Engineer: The target is the bacterial ribosomal silencing factor RsfS.

Target sequence: MKNVKNTLNSKHMLSTISNLLSEHHAINITTIDVKQTTSFTDFMLICEGTSQRHIEALVDELIKSPLITVRNKSQNKCKDDLWMVVDCLDVVVHIMHKDARHHYQLEKLWEPI

Starting minibinder: GEDEERLERLAIAFMALLMAYSGADSPKELRELLKKIFSKEEIREFLRDFRKAKNSGELTEESLKELKKAFNEFFERFKEKLQ

Backbone model:
């Protein structure tokens, strides 16, 4: 069971990640608290890139940032080039083209009860 | 039907999380990794609830909860085997 201080630390990391993605023009950044739904992360952040190249650039910015710890620095192409996932430990980041985002509806899948 | 499509989307969403954790760059690389670190019996056990839902043609809220629980347990073993 995570304590309140751990929750505040992961929220700080969430804010850092969100700001970086916004600075690089990610669209429709949404966060989901998944602490009650899963045991392997605290938050999922879901956002949109406008193209394969933009999605790749957003992943690269997360990987190269000294403020963000990324578990693995490979580009994780979940379903073709239109959806990439980055494990930032307490935050898992989903960067999707709008079509993939509408199809998979991860927000509904992982929403808290 | 709609429940089969939901089940497929769930499976892909689970795969995405395993790929992000392990660094596998594709579903093919992930499948090869899983076969390397898990026995066939372990993979079959994980997939049992998935097959049960698929064979029934119905994805209820109870079966979805069971699939997520099974995935959480599988993910913990996945982490242990990669250490």
């Amino acid at each position: 069971m995570k304590n309140v201080k751990n929750t505040l630390n992961s929220k700080h990391m969430l804010s850092t990640i969100s700001n970086l993605l916004s600075e690089h023009h990610a669209i429709n950044i949404t966060t989901i608290d998944v602490k009650q739904t899963t045991s392997f992360t605290d938050f999922m952040l879901i956002c949109e890139g406008t193209s394969q190249r933009h999605i790749e650039a957003l992943v690269d910015e997360l990987i190269k940032s000294p403020l963000i710890t990324v578990r693995n620095k490979s580009q994780n192409k979940c379903k073709d080039d239109l959806w990439m996932v980055v494990d930032c430990l307490d935050v898992v980041v989903h960067i999707m083209h709008k079509d993939a985002r509408h199809h998979y509806q991860l927000e509904k899948l992982w929403e808290p009860i | 039907g709609e429940d089969e499509e939901r089940l497929e989307r769930l499976a892909i969403a689970f795969m995405a999380l395993l790929m992000a954790y392990s660094g596998a760059d594709s579903p093919k690389e992930l499948r090869e990794l899983l076969k390397k670190i898990f026995s066939k019996e372990e993979i079959r056990e994980f997939l049992r609830d998935f097959r049960k839902a698929k064979n029934s043609g119905e994805l209820t809220e109870e079966s979805l909860k069971e699939l997520k629980k099974a995935f959480n347990e599988f993910f913990e073993r996945f982490k242990e085997k990669l250490q």

Analyst: The structures and outcomes here are all computed predictions, not measurements.

Engineer: Does I12D+A13S+A16M+E61K make a better binder than the starting design?

Analyst: Yes, it is predicted to bind better and becomes the baseline. In binder helix 1, Asp12 keeps isoleucine's packing on target Tyr104, hydrogen-bonds to it, and forms a salt bridge with target Lys79. Ser13 gains a hydrogen bond to target Trp110, while Met16 extends alanine's contacts with Cys78 and Trp83 to Val85. Lys61 makes no lasting contact. No single substitution can take the credit.

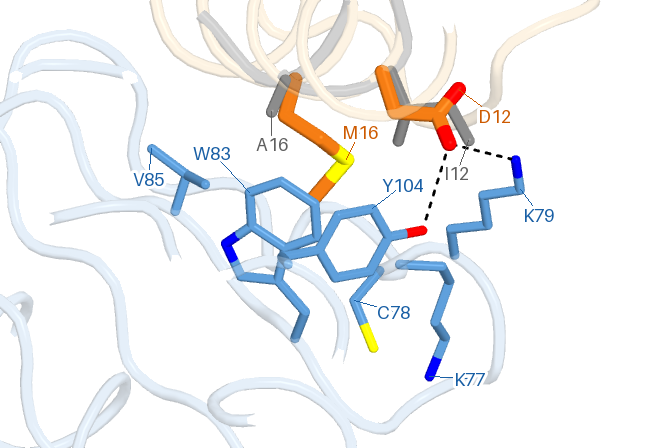
A16M and I12D near target Cys78, Lys79, Trp83, Val85 and Tyr104, with old side chains gray, new ones orange and target residues blue. The close-ups each come from a single predicted structure, whose polar contacts are dashed; the discussion ignores those that don't recur across predictions.

Engineer: Can I order L17I+G23S+F71Y+K79I without losing binding?

Analyst: No, predicted binding drops sharply. Binder residue 17 keeps target Phe40 but trades Met44 and Trp110 for His94. In helix 4, Tyr71 loses phenylalanine's packing on Phe40 and only grazes Trp110. Thinner coverage of these aromatics may outweigh Ser23's new hydrogen bond to target Asn72.

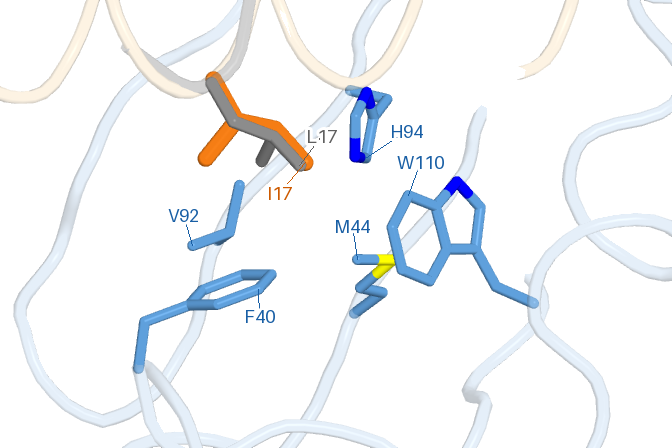
L17I beside target Phe40, Met44, His94 and Trp110.

Engineer: Is D12E+F14E an improvement or a regression?

Analyst: A predicted regression. Binder Glu12 retains the salt bridge to target Lys79 but loses the hydrogen bond to Tyr104. Glu14 still touches target Trp110, though a carboxylate probably suits that ring less than phenylalanine does.

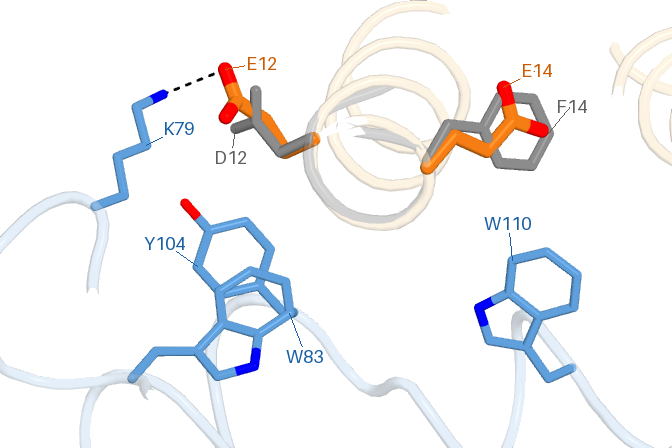
D12E and F14E with target Lys79, Tyr104 and Trp110.

Engineer: Does L17W+M19E+A20T+K79Q weaken or strengthen the grip?

Analyst: It weakens it greatly in the model. Binder Trp17 reaches target Val92 but gives up Met44 and Trp110, while Thr20 adds a backbone hydrogen bond to target Asn72. Elsewhere, binder Asp12 comes off Tyr104. The bulkier residues may disturb how helix 1 sits.

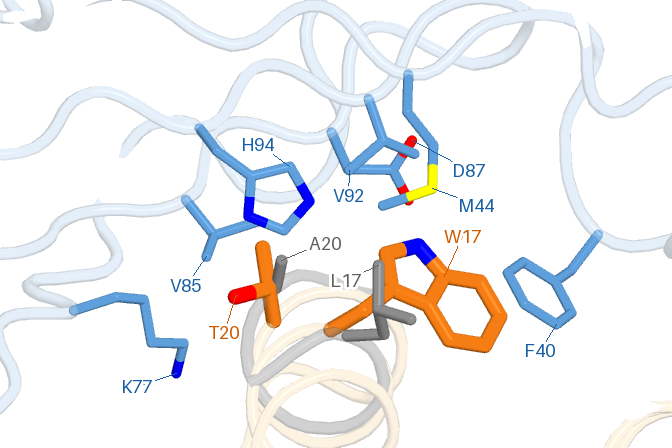
L17W and A20T near target Phe40, Met44, Val85 and Val92.

Engineer: Rank R9W+M16V against the baseline.

Analyst: The baseline is predicted to bind far more strongly. Binder Arg9 hydrogen-bonds to the backbone of target His103 and packs on His103 and Tyr104; tryptophan keeps only Tyr104. Val16 touches the same residues as methionine, but its short, branched side chain may fit them less well.

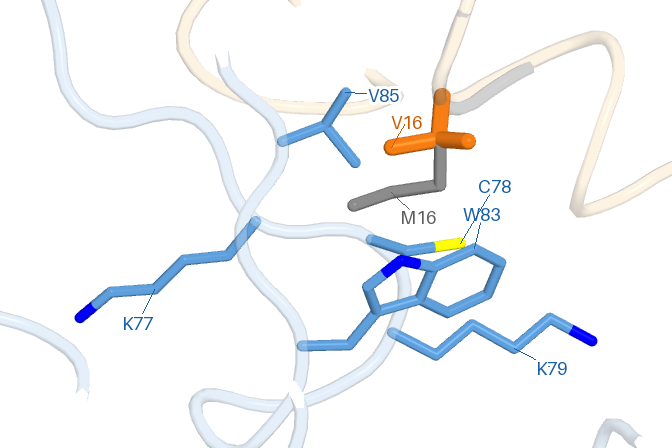
M16V against target Cys78, Trp83 and Val85.

Engineer: Is F14N+A20T+Y21R+K65N a better binder?

Analyst: No, it is predicted to be much poorer. Binder Asn14 largely loses phenylalanine's contact with target Trp110. Thr20 and Arg21 gain polar contacts with target Asp87, but Arg21 also puts a positive charge beside target Arg71, where tyrosine packs. Repulsion and lost packing could outweigh the new bonds.

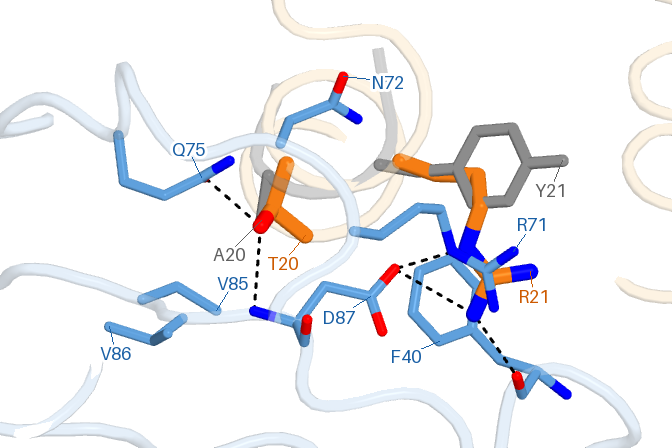
A20T and Y21R near target Arg71, Val85 and Asp87.

Engineer: Should binding hold if I order D12T+S22N+D25T+N72I?

Analyst: No, it is expected to drop. Binder Thr12 still packs on target Tyr104 but loses the hydrogen bond and the Lys79 salt bridge. Binder Asn72 bonds to the backbone of target Thr37 and Ser39, which isoleucine's side chain cannot do. Positions 22 and 25 remain peripheral, so the lost polar contacts are the likelier cause.

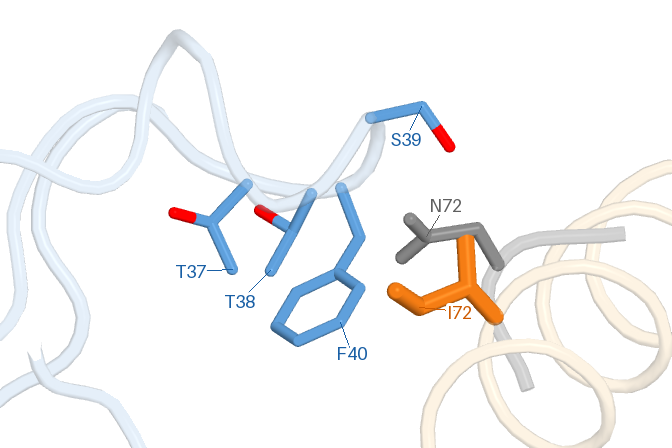
N72I beside target Thr37, Thr38 and Ser39.

Engineer: Improvement or regression for M19S+A20N?

Analyst: A large predicted regression. Binder Ser19 loses an already marginal contact. Asn20 keeps alanine's packing on target Val85 and adds hydrogen bonds to the backbone of Val85 and Asp87, yet binder Ile-sized packing is not added to match, and Leu17 comes off Met44. Perhaps making room for asparagine displaces the helix.

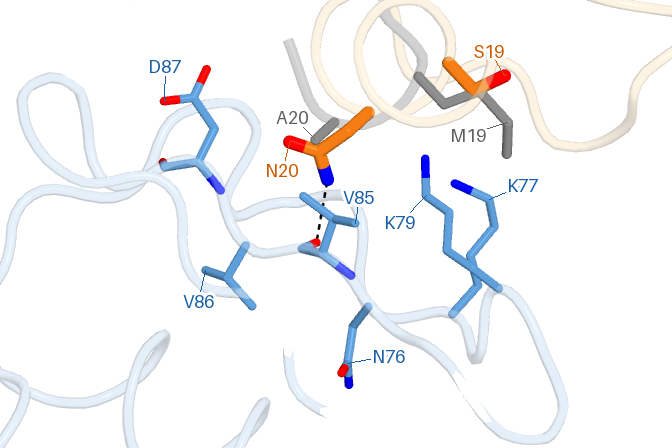
A20N and M19S near target Asn76, Lys77, Val85 and Asp87.

Engineer: What does R6K+L17I+K68Y+F75M do to the grip?

Analyst: It strengthens the predicted grip, and this is the new baseline. Binder Tyr68 preserves lysine's contact with target Trp110 and hydrogen bond to Leu109's backbone, while its ring adds Thr37 and Ile113. Lys6 now packs on Leu109, and Met75 takes over on Phe40. Ile17 loses Met44 but keeps Phe40 and Trp110, so L17I's effect in step 2 may depend on its companions. Broader packing plausibly explains the gain.

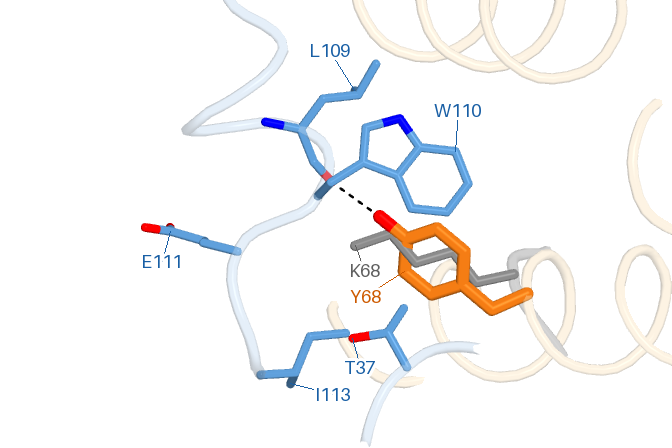
K68Y with target Thr37, Leu109, Trp110 and Ile113.

Engineer: Which binds more strongly, S13A+M16A+S22T+K61E or the baseline?

Analyst: The baseline, by a wide predicted margin. Binder Ala13 cannot make serine's hydrogen bond to target Trp110, and Ala16 keeps Trp83 but loses Cys78 and Val85. Glu61 still touches Ile113. This reverses much of step 1 and suggests that Ser13, Met16 or both matter.

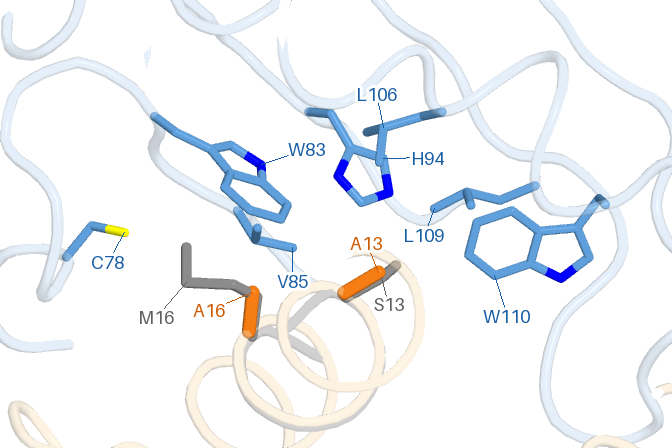
M16A and S13A near target Cys78, Trp83, Val85 and Trp110.

Engineer: Would L10T+Y21Q+S22N+D25N be a better binder?

Analyst: No, a far poorer one by prediction. Binder Thr10 hardly reaches target Leu109, where leucine packs, and Gln21 leaves Arg71 for Asp87. Positions 22 and 25 stay marginal, so losing the large leucine and tyrosine side chains is the likelier cost.

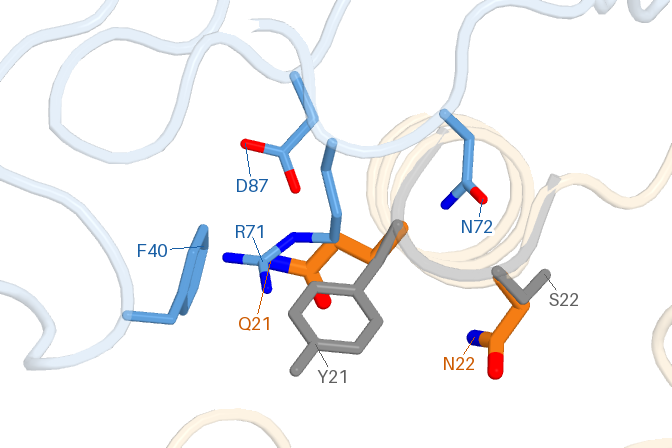
Y21Q and S22N near target Arg71, Asn72 and Asp87.

Engineer: Can I order A20F+G23L+E76N+K79F and keep binding?

Analyst: No, expect a steep drop. The model cannot place this variant reliably, so its contacts are unknown. Binder Ala20 sits against target Val85 and Gly23 lies near the Asn72 loop; large side chains there may simply not fit.

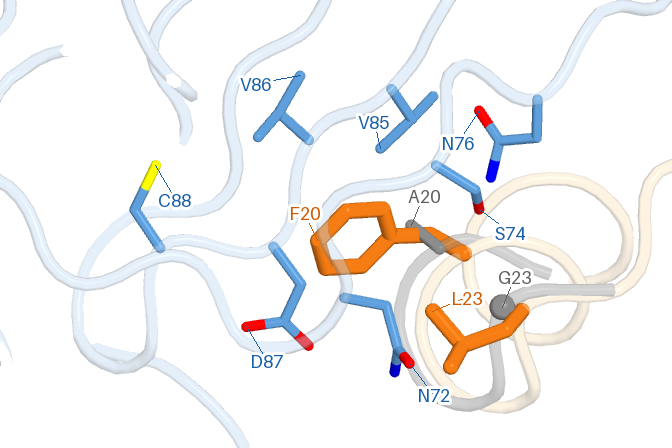
A20F and G23L laid onto the baseline's pose, near target Asn72, Ser74, Val85 and Asp87.

Engineer: Does A24T+F71M count as an improvement or a regression?

Analyst: A predicted improvement, and both substitutions enter the baseline. Binder Thr24, in a loop, only brushes target Asn76, as alanine does. Met71 keeps Trp110 but loses Phe40. Elsewhere, binder Arg9 regains its hydrogen bond to His103's backbone and Leu10 gains Trp110. Flexible methionine may let the helices settle, though the local contacts don't explain the gain.

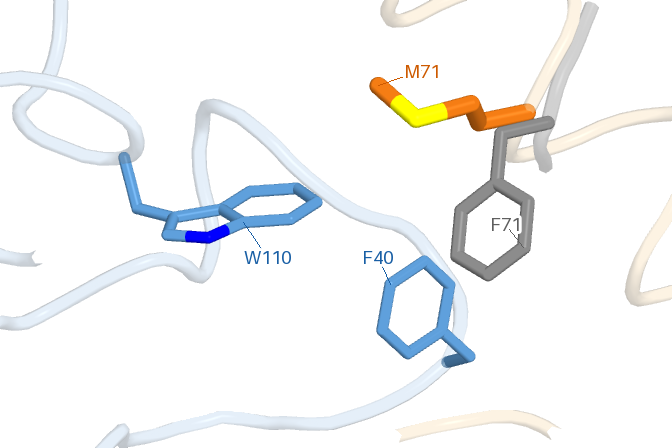
F71M beside target Phe40 and Trp110.

Engineer: Is the grip weaker or stronger with K6R+L10S+A20V+N72H?

Analyst: Much weaker, as modelled. Binder Arg6 loses target Leu109, and Ser10 loses Trp110. His72 still bonds to Ser39 but gives up asparagine's contacts with Thr37 and Thr38. Val20 adds contact with Asp87, which apparently cannot offset losses on both helices.

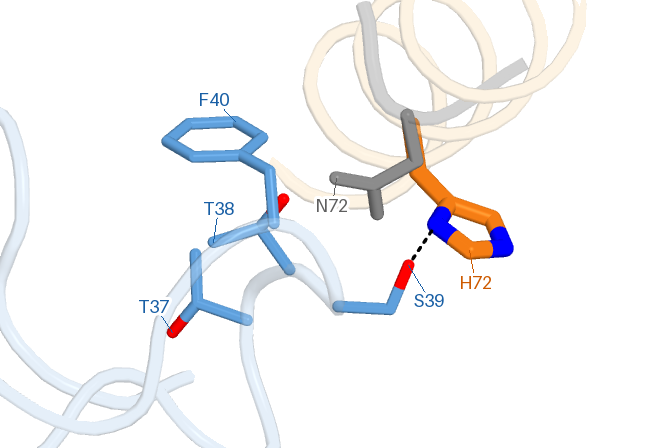
N72H beside target Thr37, Thr38 and Ser39.

Engineer: How does L10E+M16Q rank against the baseline?

Analyst: Far below it in predicted binding. Binder Glu10 loses target Leu109 and scarcely meets Trp110. Gln16 keeps none of methionine's contacts with Cys78, Trp83 and Val85. Polar side chains probably suit these hydrophobic patches poorly, even at a similar length.

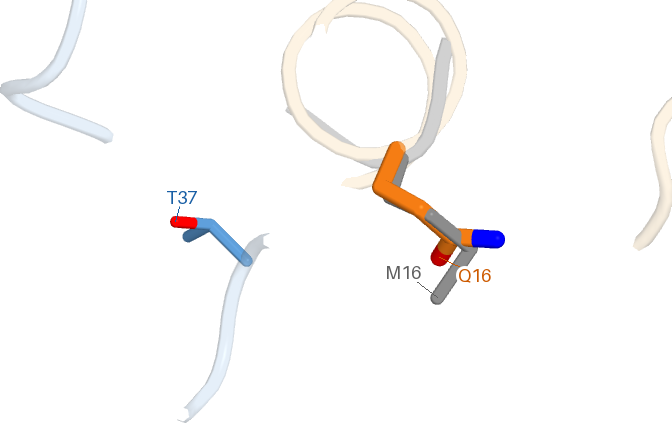
M16Q with target Thr37, the old binder laid onto the new pose.

Engineer: Is K61E+K65Q a better binder?

Analyst: No, they are predicted to be on par, so the baseline stays. Both new residues in binder helix 4 pack on target Ile113, as the lysines do. Positive charge seems unnecessary there, which also makes K61E an unlikely cause of the drop in step 10.

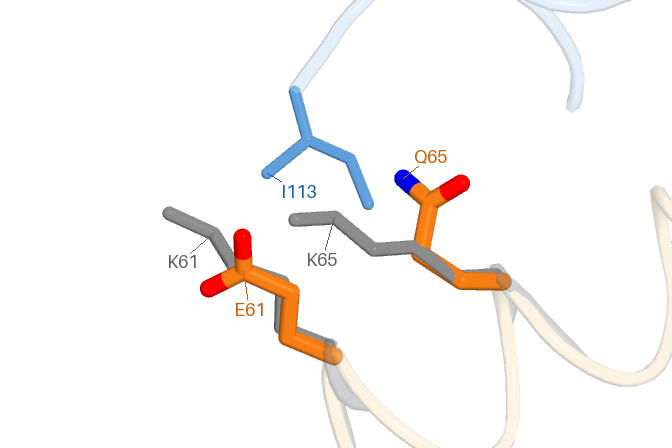
K61E and K65Q beside target Ile113.

Engineer: Could I order L10V+F14Y+D25Y+E76T without losing binding?

Analyst: No, predicted binding falls a long way. Binder Val10 keeps target Leu109 but loses Trp110. Tyr14 packs on Phe40 like phenylalanine, while Tyr25 and Thr76 only skim the target. The shorter residue 10 is a suspect, but the contacts hardly account for so large a loss.

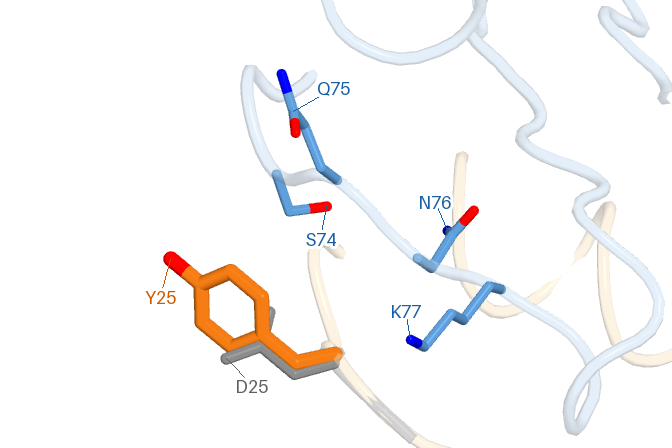
D25Y near target Ser74, Gln75, Asn76 and Lys77.

Engineer: Is L10I+D12A+M16A+M75F an improvement or a regression?

Analyst: A large regression in the prediction. Binder Ile10 loses target Trp110, and Ala16 loses Val85. Ala12 still touches Tyr104, and Phe75 replaces methionine on Phe40. Reduced packing along helix 1 is again the likely explanation.

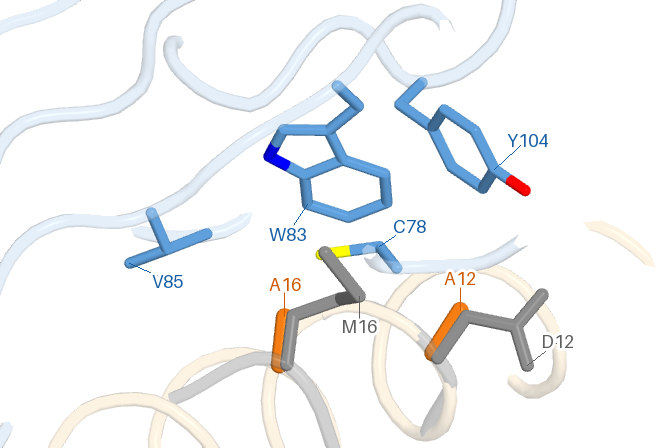
M16A and D12A near target Cys78, Trp83, Val85 and Tyr104.

Engineer: Which design comes out best overall?

Analyst: The baseline from step 13, which carries the substitutions of steps 1, 9 and 13. It has a confidently modelled interface and is predicted to bind far better than the start.

Final sequence: GEDEEKLERLADSFMMILMAYSGTDSPKELRELLKKIFSKEEIREFLRDFRKAKNSGELTKESLKELYKAMNEFMERFKEKLQ

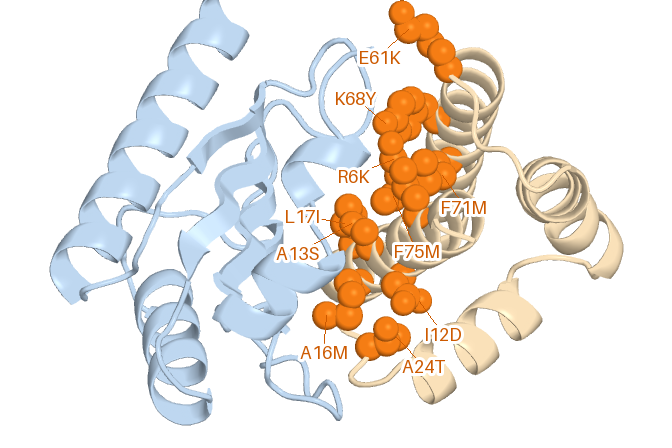
The whole final complex, with the target pale blue, the binder pale orange and side chains that differ from the start as orange spheres.

Engineer: What does this target want from a binder?

Analyst: The predictions favor hydrophobic packing from helices 1 and 4, supported by well-placed hydrogen bonds. On binder helix 1, they favor Leu10 against target Leu109 and Trp110, a long nonpolar Met16 across Cys78, Trp83 and Val85, and Phe14 and an aliphatic residue 17 against Phe40. Small Ala20 suits Val85, and aromatic Tyr21 suits Arg71. Arg9 bonds to the target backbone at His103, Asp12 sits on Tyr104, and Ser13 bonds to Trp110.

On helix 4, they favor Tyr68 spanning target Thr37, Trp110 and Ile113, methionines at 71 and 75 on Trp110 and Phe40, and binder Asn72 bonding to the backbone of the Thr37–Ser39 loop. Positions 61 and 65 appear tolerant.

Since substitutions come in groups, these preferences are inferences. The predictions argue against replacing Leu10, putting short or polar residues at 16, enlarging Ala20, placing positive charge at 21 beside target Arg71, and trading hydrophobic packing for extra hydrogen bonds.